The target was a D-alanyl-D-alanine dipeptidase from Actinomadura. The site combined its N-terminal segment, a short helix with exposed hydrophobic side chains, and neighbouring arginine-bearing loops. All structures and binding effects described here were computed, not measured.

Target sequence: MRWLIDCTEIAIPELPGLPPLPLPPAPGRSGPPLPAVAEASVPLVELDGRIATFPVYSWLGFDTAPRRALARLDVAERLLRAQRRLPADFDLIVIDAWRPLPFQSELLDHYRRTGEADPAGFVADPDDVHQVPPHVTGGAVDLTLGWRGAPLGLGTDFDAFVPAAATAAFETDGGDHRVRNLRRLLGRVLAEEGFVPDPLEWWHWSYGDQWWAARTGAPAALFGAVTHPDG

Starting binder, an 86-residue miniprotein: MSEFKKKFKEFMKAVKEVDFSDNEKLQELYKDLKKEFKKLKEGKKKIELNFEFFREINKYLSDDQDFKELSIELIRLYQLFLALNR

Structure prediction before any mutation:
């Protein structure tokens, strides 16, 4: 794996079997118009010092990548509660969180230049008044489990756009049970705090954005775009 | 030799070929990186890689994808090294 530590290649203690990951029905990334935003005006807060971060984009010198990992206060508080449910030696590690619109654009340009898959779910048309990119709201995070501080790859690397990256890919009997149990652990603690996963990316979880609203049946999203992290 | 130590050695060889004599911040960060590499060669377990060096050198070498991949691999193996030596 490029970014993450393959969880099958290190001696992580065996987890007990967990129940199947409860996933809401998903229309996929392409579908009818998303619910409107009814902005709740919850501020962004810094995650570092509360939740461990692994800010790979900042390390790679993207010009517009934020140096601080920021998320809506509601998201940060929910992540802290989710982390407290994890067994000993496990923590949450946030890889990416709030993105300013310029960074969203820089990241898309990077994928286009390197020939990597275009993550359509990460980049929205900036001229589309009906859709806000999830990370631009401060409601979405890319994260994994950490074991003793090491960020784990749960069957795939971060940003691997492959069939195995689909959040339910290891719910079938043919997959590695260690990956299945770790994905179930991650998803359980997040779902209990009201997060919903992206169906194609096991690391991407949302609260309060338009994807969250569509998947939970909420009549409106809580969070729109944030252009000024300090208020 | 651990995978982390091998990758750090490879990284140090690559950095040595970079001319950043015009960048005082990178020169200072590089001094700290060299100290950490010496500690690792001496068998010490408390290794502290400074993320600022990786950020600044990869910005300085913005078009060097091979150097970016080497940086990513070293950072990944560093995280594993820390976890195994807690």
């Amino acid at each position: 794996m490029r970014w993450l530590i393959d969880c099958t290649e290190i001696a992580i203690p065996e987890l007990p079997g967990l129940p199947p990951l409860p996933l809401p029905p998903a229309p996929g990334r392409s579908g009818p118009p998303l619910p409107a935003v009814a902005e709740a005006s919850v501020p962004l807060v810094e995650l570092d010092g509360r939740i461990a971060t692994f800010p790979v984009y900042s390390w790679l010198g993207f010009d517009t990548a934020p140096r601080r990992a920021l998320a809506r206060l509601d998201v940060a508080e929910r992540l802290l509660r989710a982390q407290r449910r994890l067994p000993a030696d496990f923590d949450l590690i946030v890889i990416d969180a709030w993105r300013p619109l310029p960074f969203q654009s820089e990241l898309l340009d990077h994928y286009r230049r390197t020939g990597e898959a275009d993550p359509a779910g990460f980049v929205a048309d900036p001229d589309d008044v009906h859709q806000v990119p999830p990370h631009v709201t401060g409601g979405a995070v890319d994260l994994t489990l950490g074991w003793r501080g090491a960020p784990l790859g749960l069957g795939t690397d971060f940003d691997a756009f492959v069939p195995a990256a689909a959040t339910a890919a290891f719910e079938t009997d043919g997959g590695d049970h260690r990956v299945r149990n770790l994905r179930r652990l991650l998803g359980r603690v997040l779902a209990e705090e009201g997060f919903v996963p992206d169906p194609l990316e096991w690391w991407h979880w949302s609260y309060g954005d338009q994807w969250w609203a569509a998947r939970t049946g909420a009549p409106a999203a809580l969070f729109g775009a944030v252009t000024h992290p300090d208020g | 030799m651990s995978e982390f130590k091998k990758k750090f050695k490879e990284f140090m060889k690559a950095v040595k070929e970079v001319d950043f004599s015009d960048n005082e911040k990178l020169q200072e960060l590089y001094k700290d990186l060299k100290k950490e590499f010496k500690k690792l060669k001496e068998g010490k377990k408390k290794i502290e890689l400074n993320f600022e060096f990786f950020r600044e050198i990869n910005k300085y070498l913005s078009d060097d994808q091979d150097f970016k991949e080497l940086s990513i691999e070293l950072i990944r193996l560093y995280q594993l090294f820390l976890a195994l030596n807690r």

The binder presented its third and fourth helices to this site. From helix 3, F51 and R55 lay against the target's W59, while E52 and E56 formed salt bridges with the target's R67. From helix 4, I72 and I75 covered a patch that included the target's W3, F54, W59 and L60. Each variant was built on the baseline, the best design up to that point.

For the L80K variant, in helix 4, we would expect stronger binding than for the starting design. Lysine rested against the target's I5 as leucine had, and the binder's N58 gained a hydrogen bond to the backbone of target W59, though some packing elsewhere was lost. Lysine may have suited this spot because its hydrocarbon stem can preserve a nonpolar contact while its charged tip faces water near the target's acidic E9. L80K entered the baseline.

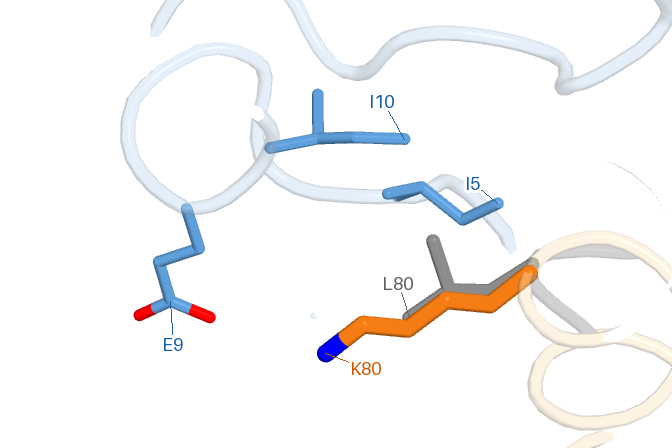
L80K beside target I5, E9 and I10, with the old side chain gray, the new one orange and target residues blue. These views use one predicted model apiece and draw its polar contacts as dashes; the text counts only contacts that most of the models share.

A83W, further along helix 4, appeared in the prediction to impair binding severely. Alanine had only grazed the target's I10, W147, R148 and A150, and with tryptophan no reliable binding mode emerged. The space between these residues was probably too tight for a large, rigid ring.

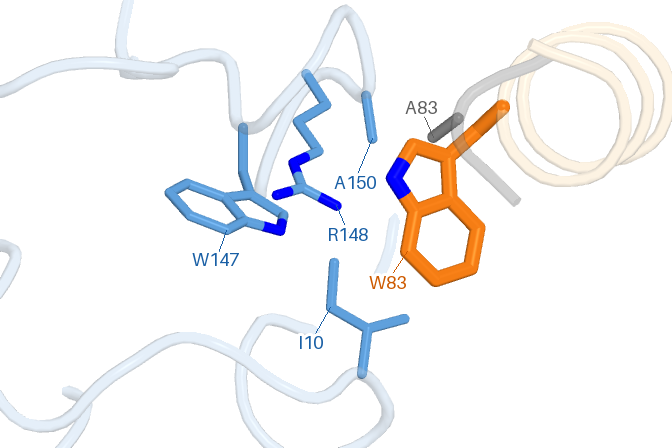
A83W among target I10, W147, R148 and A150.

The modelled interface after E52F, in helix 3, was plausibly far less stable. Glutamate had paired with the target's R67, whereas the variant could not be placed on the target with confidence. Losing a negative charge beside that arginine, which also lay close to the binder's positive R55, was a likely cause.

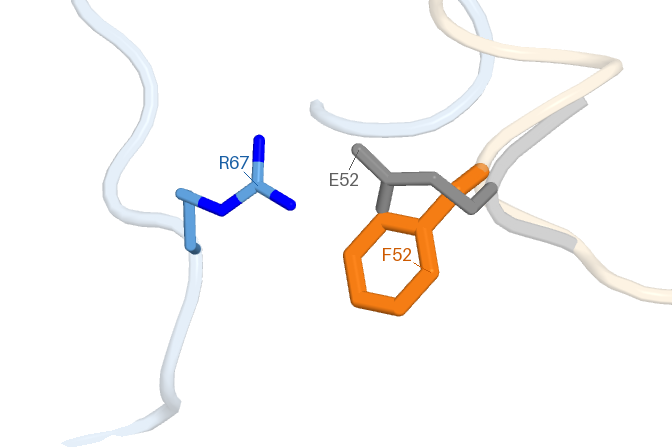
E52F near target R67, with the variant laid onto the earlier design's pose.

In the I72M variant, the binder's predicted hold on the target was stronger. From the middle of helix 4, isoleucine had touched the target's R2, W3 and L60. Methionine kept W3 and L60, left R2, and reached M1 and V56. Its longer, unbranched chain presumably fitted this hydrophobic patch better, enough to offset the loss of binder E69's salt bridge to target R2 and of binder R76's hydrogen bonds to the target backbone. I72M joined the baseline.

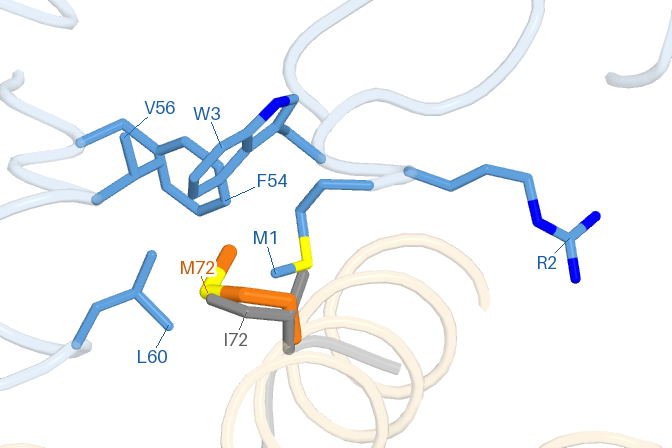
I72M with target M1, R2, W3, F54, V56 and L60.

Next to the baseline, the variant combining E52D, F54L and E69D was predicted to bind far worse. In helix 3, D52 kept the salt bridge to target R67, and L54 remained marginal to target W59. In helix 4, D69 gave up glutamate's contact with target M1. The binder's E56 also lost its salt bridge to R67. Shorter side chains may have loosened both helices' contacts, but no single mutation could be blamed.

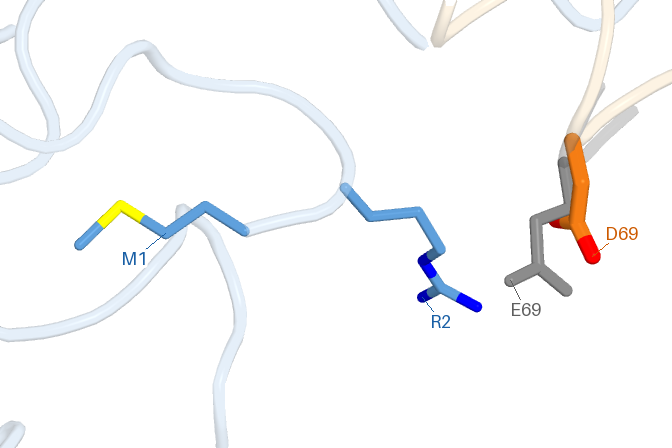
E69D near target M1 and R2.

For the variant carrying M72L, R76M and R86N, we would expect much weaker binding than the baseline's. L72 no longer reached the target's M1 or V56. M76, a turn further along helix 4, kept target W3 but lost R2 and L4. At the binder's C-terminus, N86 lacked arginine's hydrogen bond to the backbone of target R148. Any of these losses could have contributed.

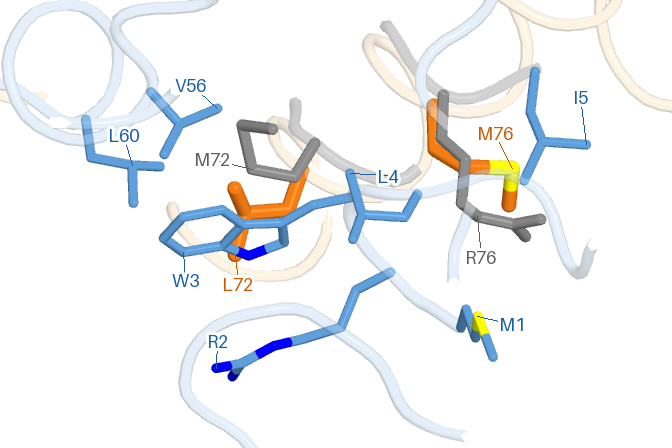
M72L and R76M with target M1, R2, W3, L4, I5, V56 and L60.

Together, E56V, N58R and E69R appeared to impair predicted binding greatly. E56 had paired with target R67, N58 had hydrogen-bonded to the backbone of target W59, and E69 had touched target M1. The variant had no dependable docked arrangement. Removing acids and adding arginines may have been unfavourable against a site already bearing arginines.

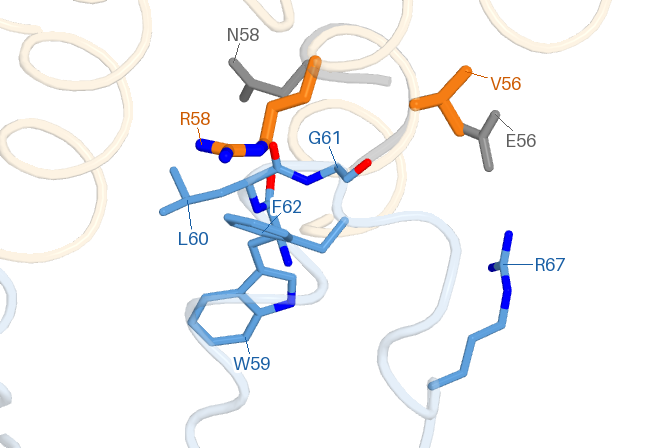
N58R and E56V near target W59, L60, G61, F62 and R67, with the variant laid onto the earlier design's pose.

The computed interface after E73Q, in helix 4, was plausibly much less stable. Glutamate had lain against the target's R2, which glutamine hardly reached, and the binder's E69 and M72 both lost contact with target M1. A negative charge here may have helped to position the target's N-terminal segment.

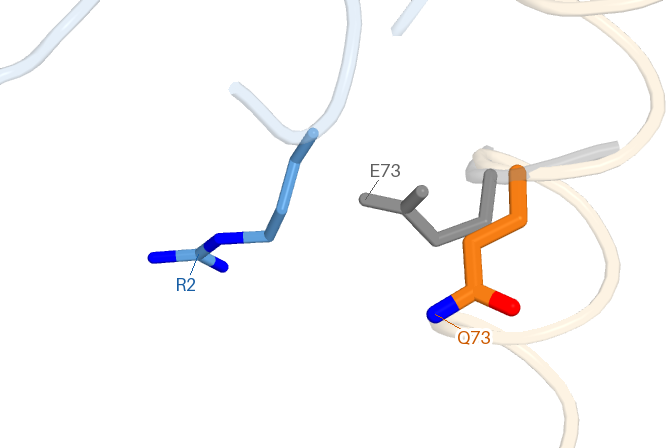
E73Q beside target R2.

With F51L, M72W and R86D, the binder's predicted hold was far weaker. The original residues had engaged the target's W59, the patch around W3, and R148, respectively, and the variant yielded no trustworthy complex. Tryptophan may have crowded the space that methionine filled, although the other mutations could also have been responsible.

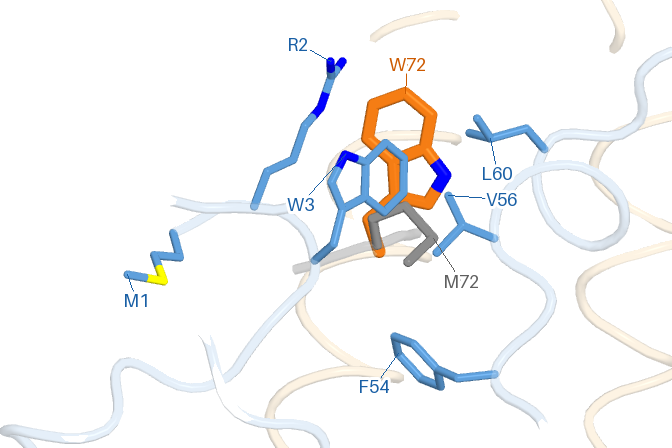
M72W with target M1, R2, W3, F54, V56 and L60.

Compared with the baseline, the variant with E52L, M72W and Q79E was also predicted to bind much worse, and its placement was uncertain. Besides enlarging residue 72, it removed an acidic partner of target R67 and put a charge where Q79, in helix 4, had met the target's nonpolar F54 and P151. Each was a plausible liability.

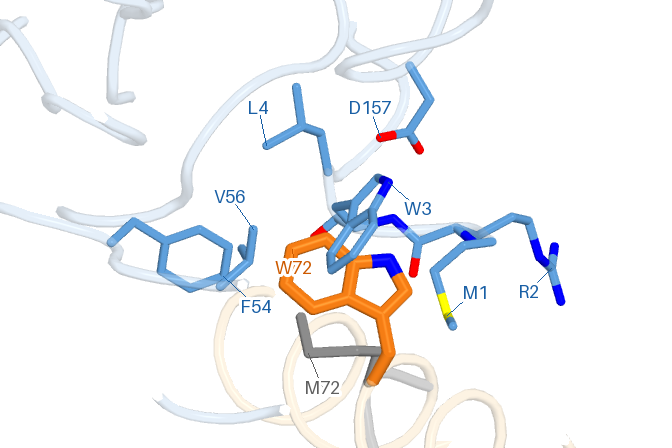
M72W near target M1, R2, W3, L4, F54, V56 and D157, with the variant laid onto the earlier design's pose.

For the variant with K68R, E69K and E73D, all in helix 4, we would expect stronger binding than the baseline's. K68 had simply leaned on the target's L60, whereas R68 also hydrogen-bonded to its backbone and reached target F62. K69 still touched target M1, and D73 kept a negative charge while making little contact with target R2. Elsewhere, the binder's K59 met target G61 and its R76 bonded to the backbone of R2, while N58 lost its hydrogen bond. Arginine's broad, hydrogen-bonding tip offered an attractive explanation, but the gain belonged to the set, and all three mutations passed into the baseline.

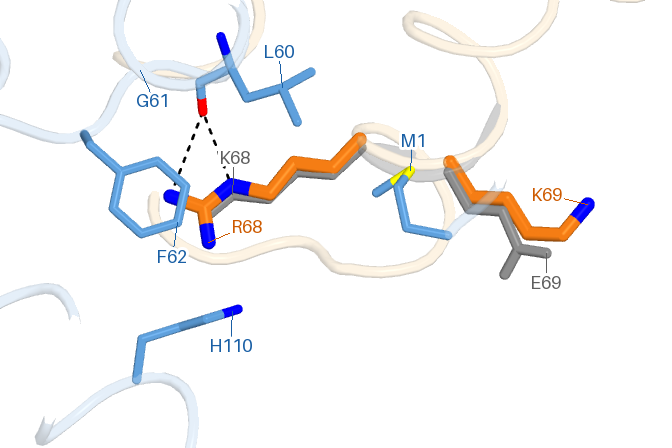
K68R and E69K with target M1, L60, G61, F62 and H110.

F54I, in the binder's helix 3, appeared to impair binding in the model. Neither side chain did more than brush the target's W59. However, the binder's R55 lost its backbone hydrogen bond to W59, and K69 and M72 lost target M1. The effect was probably indirect, perhaps because phenylalanine supported the binder's own helix packing.

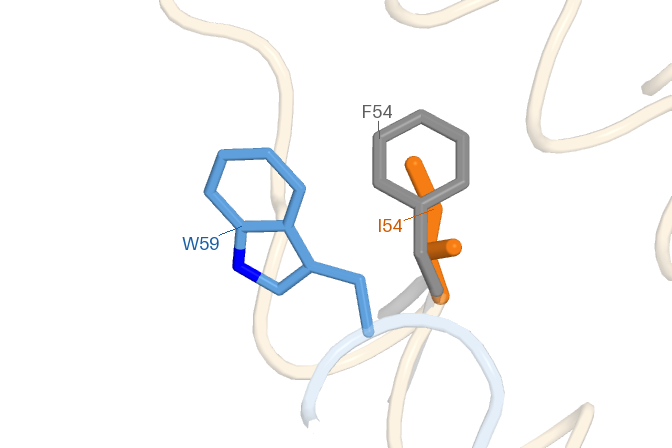
F54I beside target W59.

After F51P, R55Y and R68K, the predicted interface was plausibly far less stable. P51 still touched target W59, but proline tends to disturb a helix. Y55 lay against target G61 and R67, without arginine's hydrogen bonds to S58 and W59. K68 scarcely reached target L60, and the salt bridge from binder E56 to R67 disappeared. The damage was thus spread over both helices.

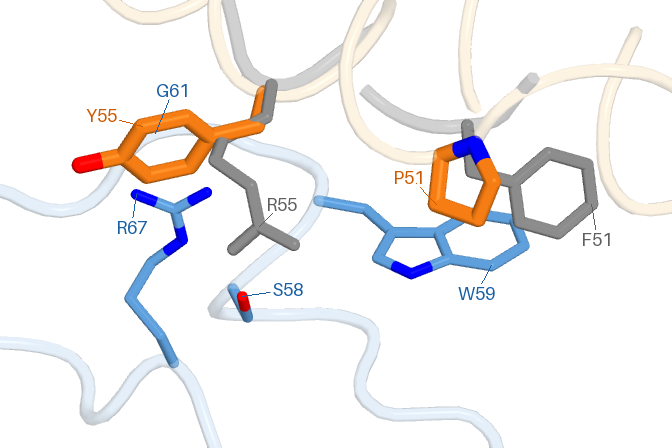
R55Y and F51P with target S58, W59, G61 and R67.

In the variant with Q65M, R68Y and A83M, the expected hold on the target was much weaker, and no convincing pose was found. Q65, early in helix 4, had been only loosely associated with the target's H110, R113 and T114. Likelier causes were the removal of R68's hydrogen bond to target L60 and the extra bulk at position 83, beside target R148.

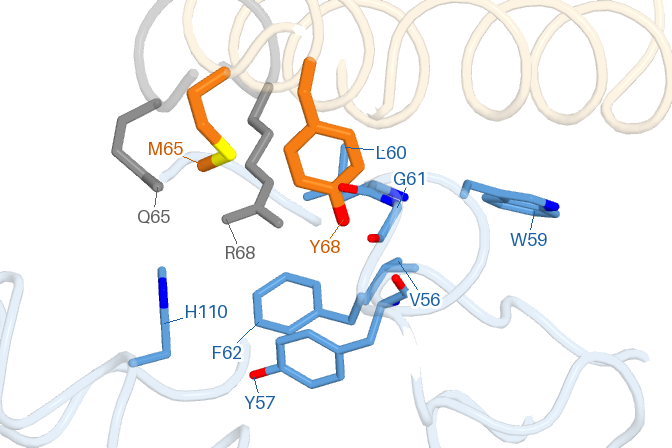
R68Y and Q65M near target V56, Y57, W59, L60, G61, F62 and H110, with the variant laid onto the earlier design's pose.

Relative to the baseline, the R86M variant was computed to bind far worse. This terminal residue lay against the target's R148 both before and after. Further away, the binder's K69 and M72 lost target M1, while N58 and R76 gained hydrogen bonds to the target backbone. These contacts did not explain so large an effect.

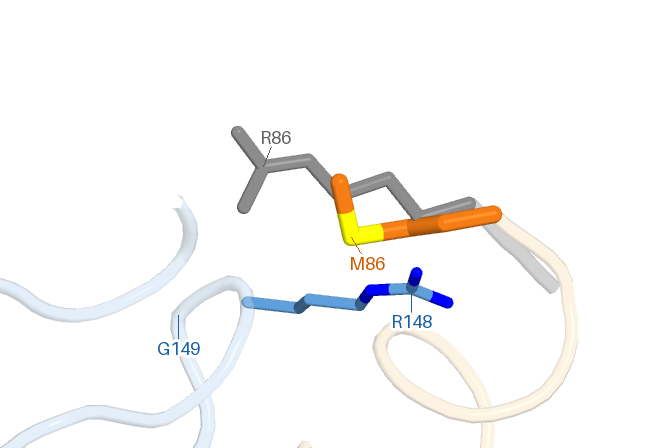
R86M beside target R148 and G149.

For the variant with E52D, Q65H and R68D, we would expect far weaker binding than the baseline's. No credible complex was obtained. Aspartate at 52 had previously kept the salt bridge to target R67, and Q65 was peripheral, so suspicion fell on D68. It was short, negative and unable to donate a hydrogen bond to the backbone carbonyl of target L60, though its effect was not isolated.

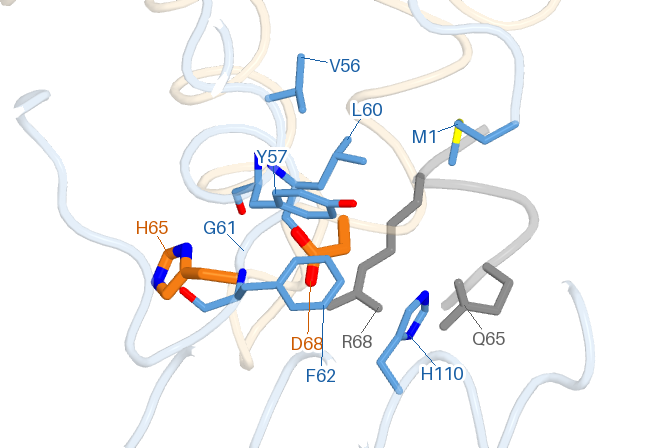
R68D and Q65H near target M1, V56, Y57, L60, G61, F62 and H110, with the variant laid onto the earlier design's pose.

R68M alone appeared to impair predicted binding sharply. The binder shifted on the target, and methionine settled against target W59, giving up L60, F62 and the hydrogen bond. The binder's K59 and K69 also lost their contacts. A long nonpolar chain was apparently not enough here, which suggested that arginine's polar tip helped to keep the helix in place.

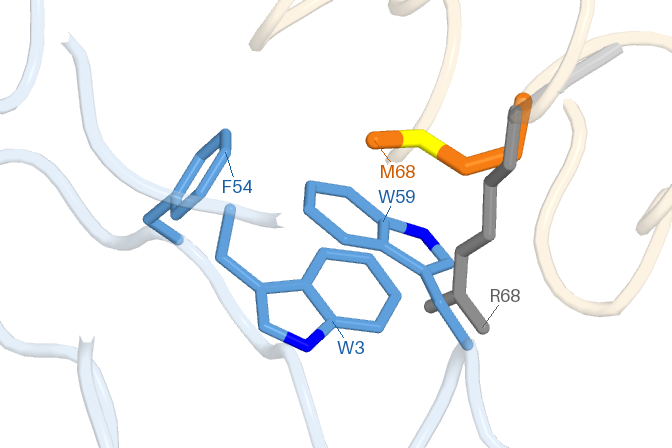
R68M with target W3, F54 and W59, with the old binder laid onto the new pose.

The best design overall carried K68R, E69K, I72M, E73D and L80K. It was predicted to bind far better than the starting design, and its interface was modelled with confidence.

Final binder: MSEFKKKFKEFMKAVKEVDFSDNEKLQELYKDLKKEFKKLKEGKKKIELNFEFFREINKYLSDDQDFRKLSMDLIRLYQKFLALNR

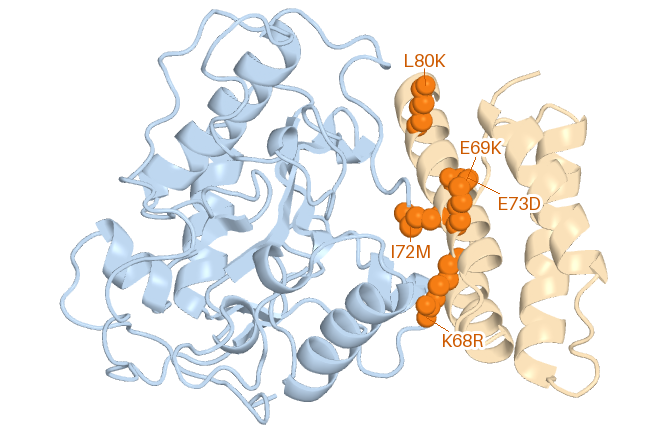
The final complex, with the target pale blue, the binder pale orange and side chains that differ from the start as orange spheres.

The predictions favoured a hydrophobic centre held in place by polar contacts. At the centre, binder position 72 was best served by a flexible methionine spanning the target's M1, W3, F54, V56 and L60, with F51 and I75 covering target W59. Arginines at binder positions 55, 68 and 76 combined packing with hydrogen bonds, to target S58, L60 and R2 respectively. Acids at 52 and 56 matched target R67. Toward the C-terminus, the models favoured a neutral Q79 against target F54 and P151, lysine at 80 beside target I5 and E9, a small residue at 83, and arginine at 86.

The changes to avoid, on the evidence of single mutations, were bulk at 83, loss of the negative charge at 52 or 73, methionine in place of arginine at 68 or 86, and isoleucine in place of the binder's F54. Tryptophan at 72 and proline at 51 also looked unpromising, but were seen only alongside other mutations.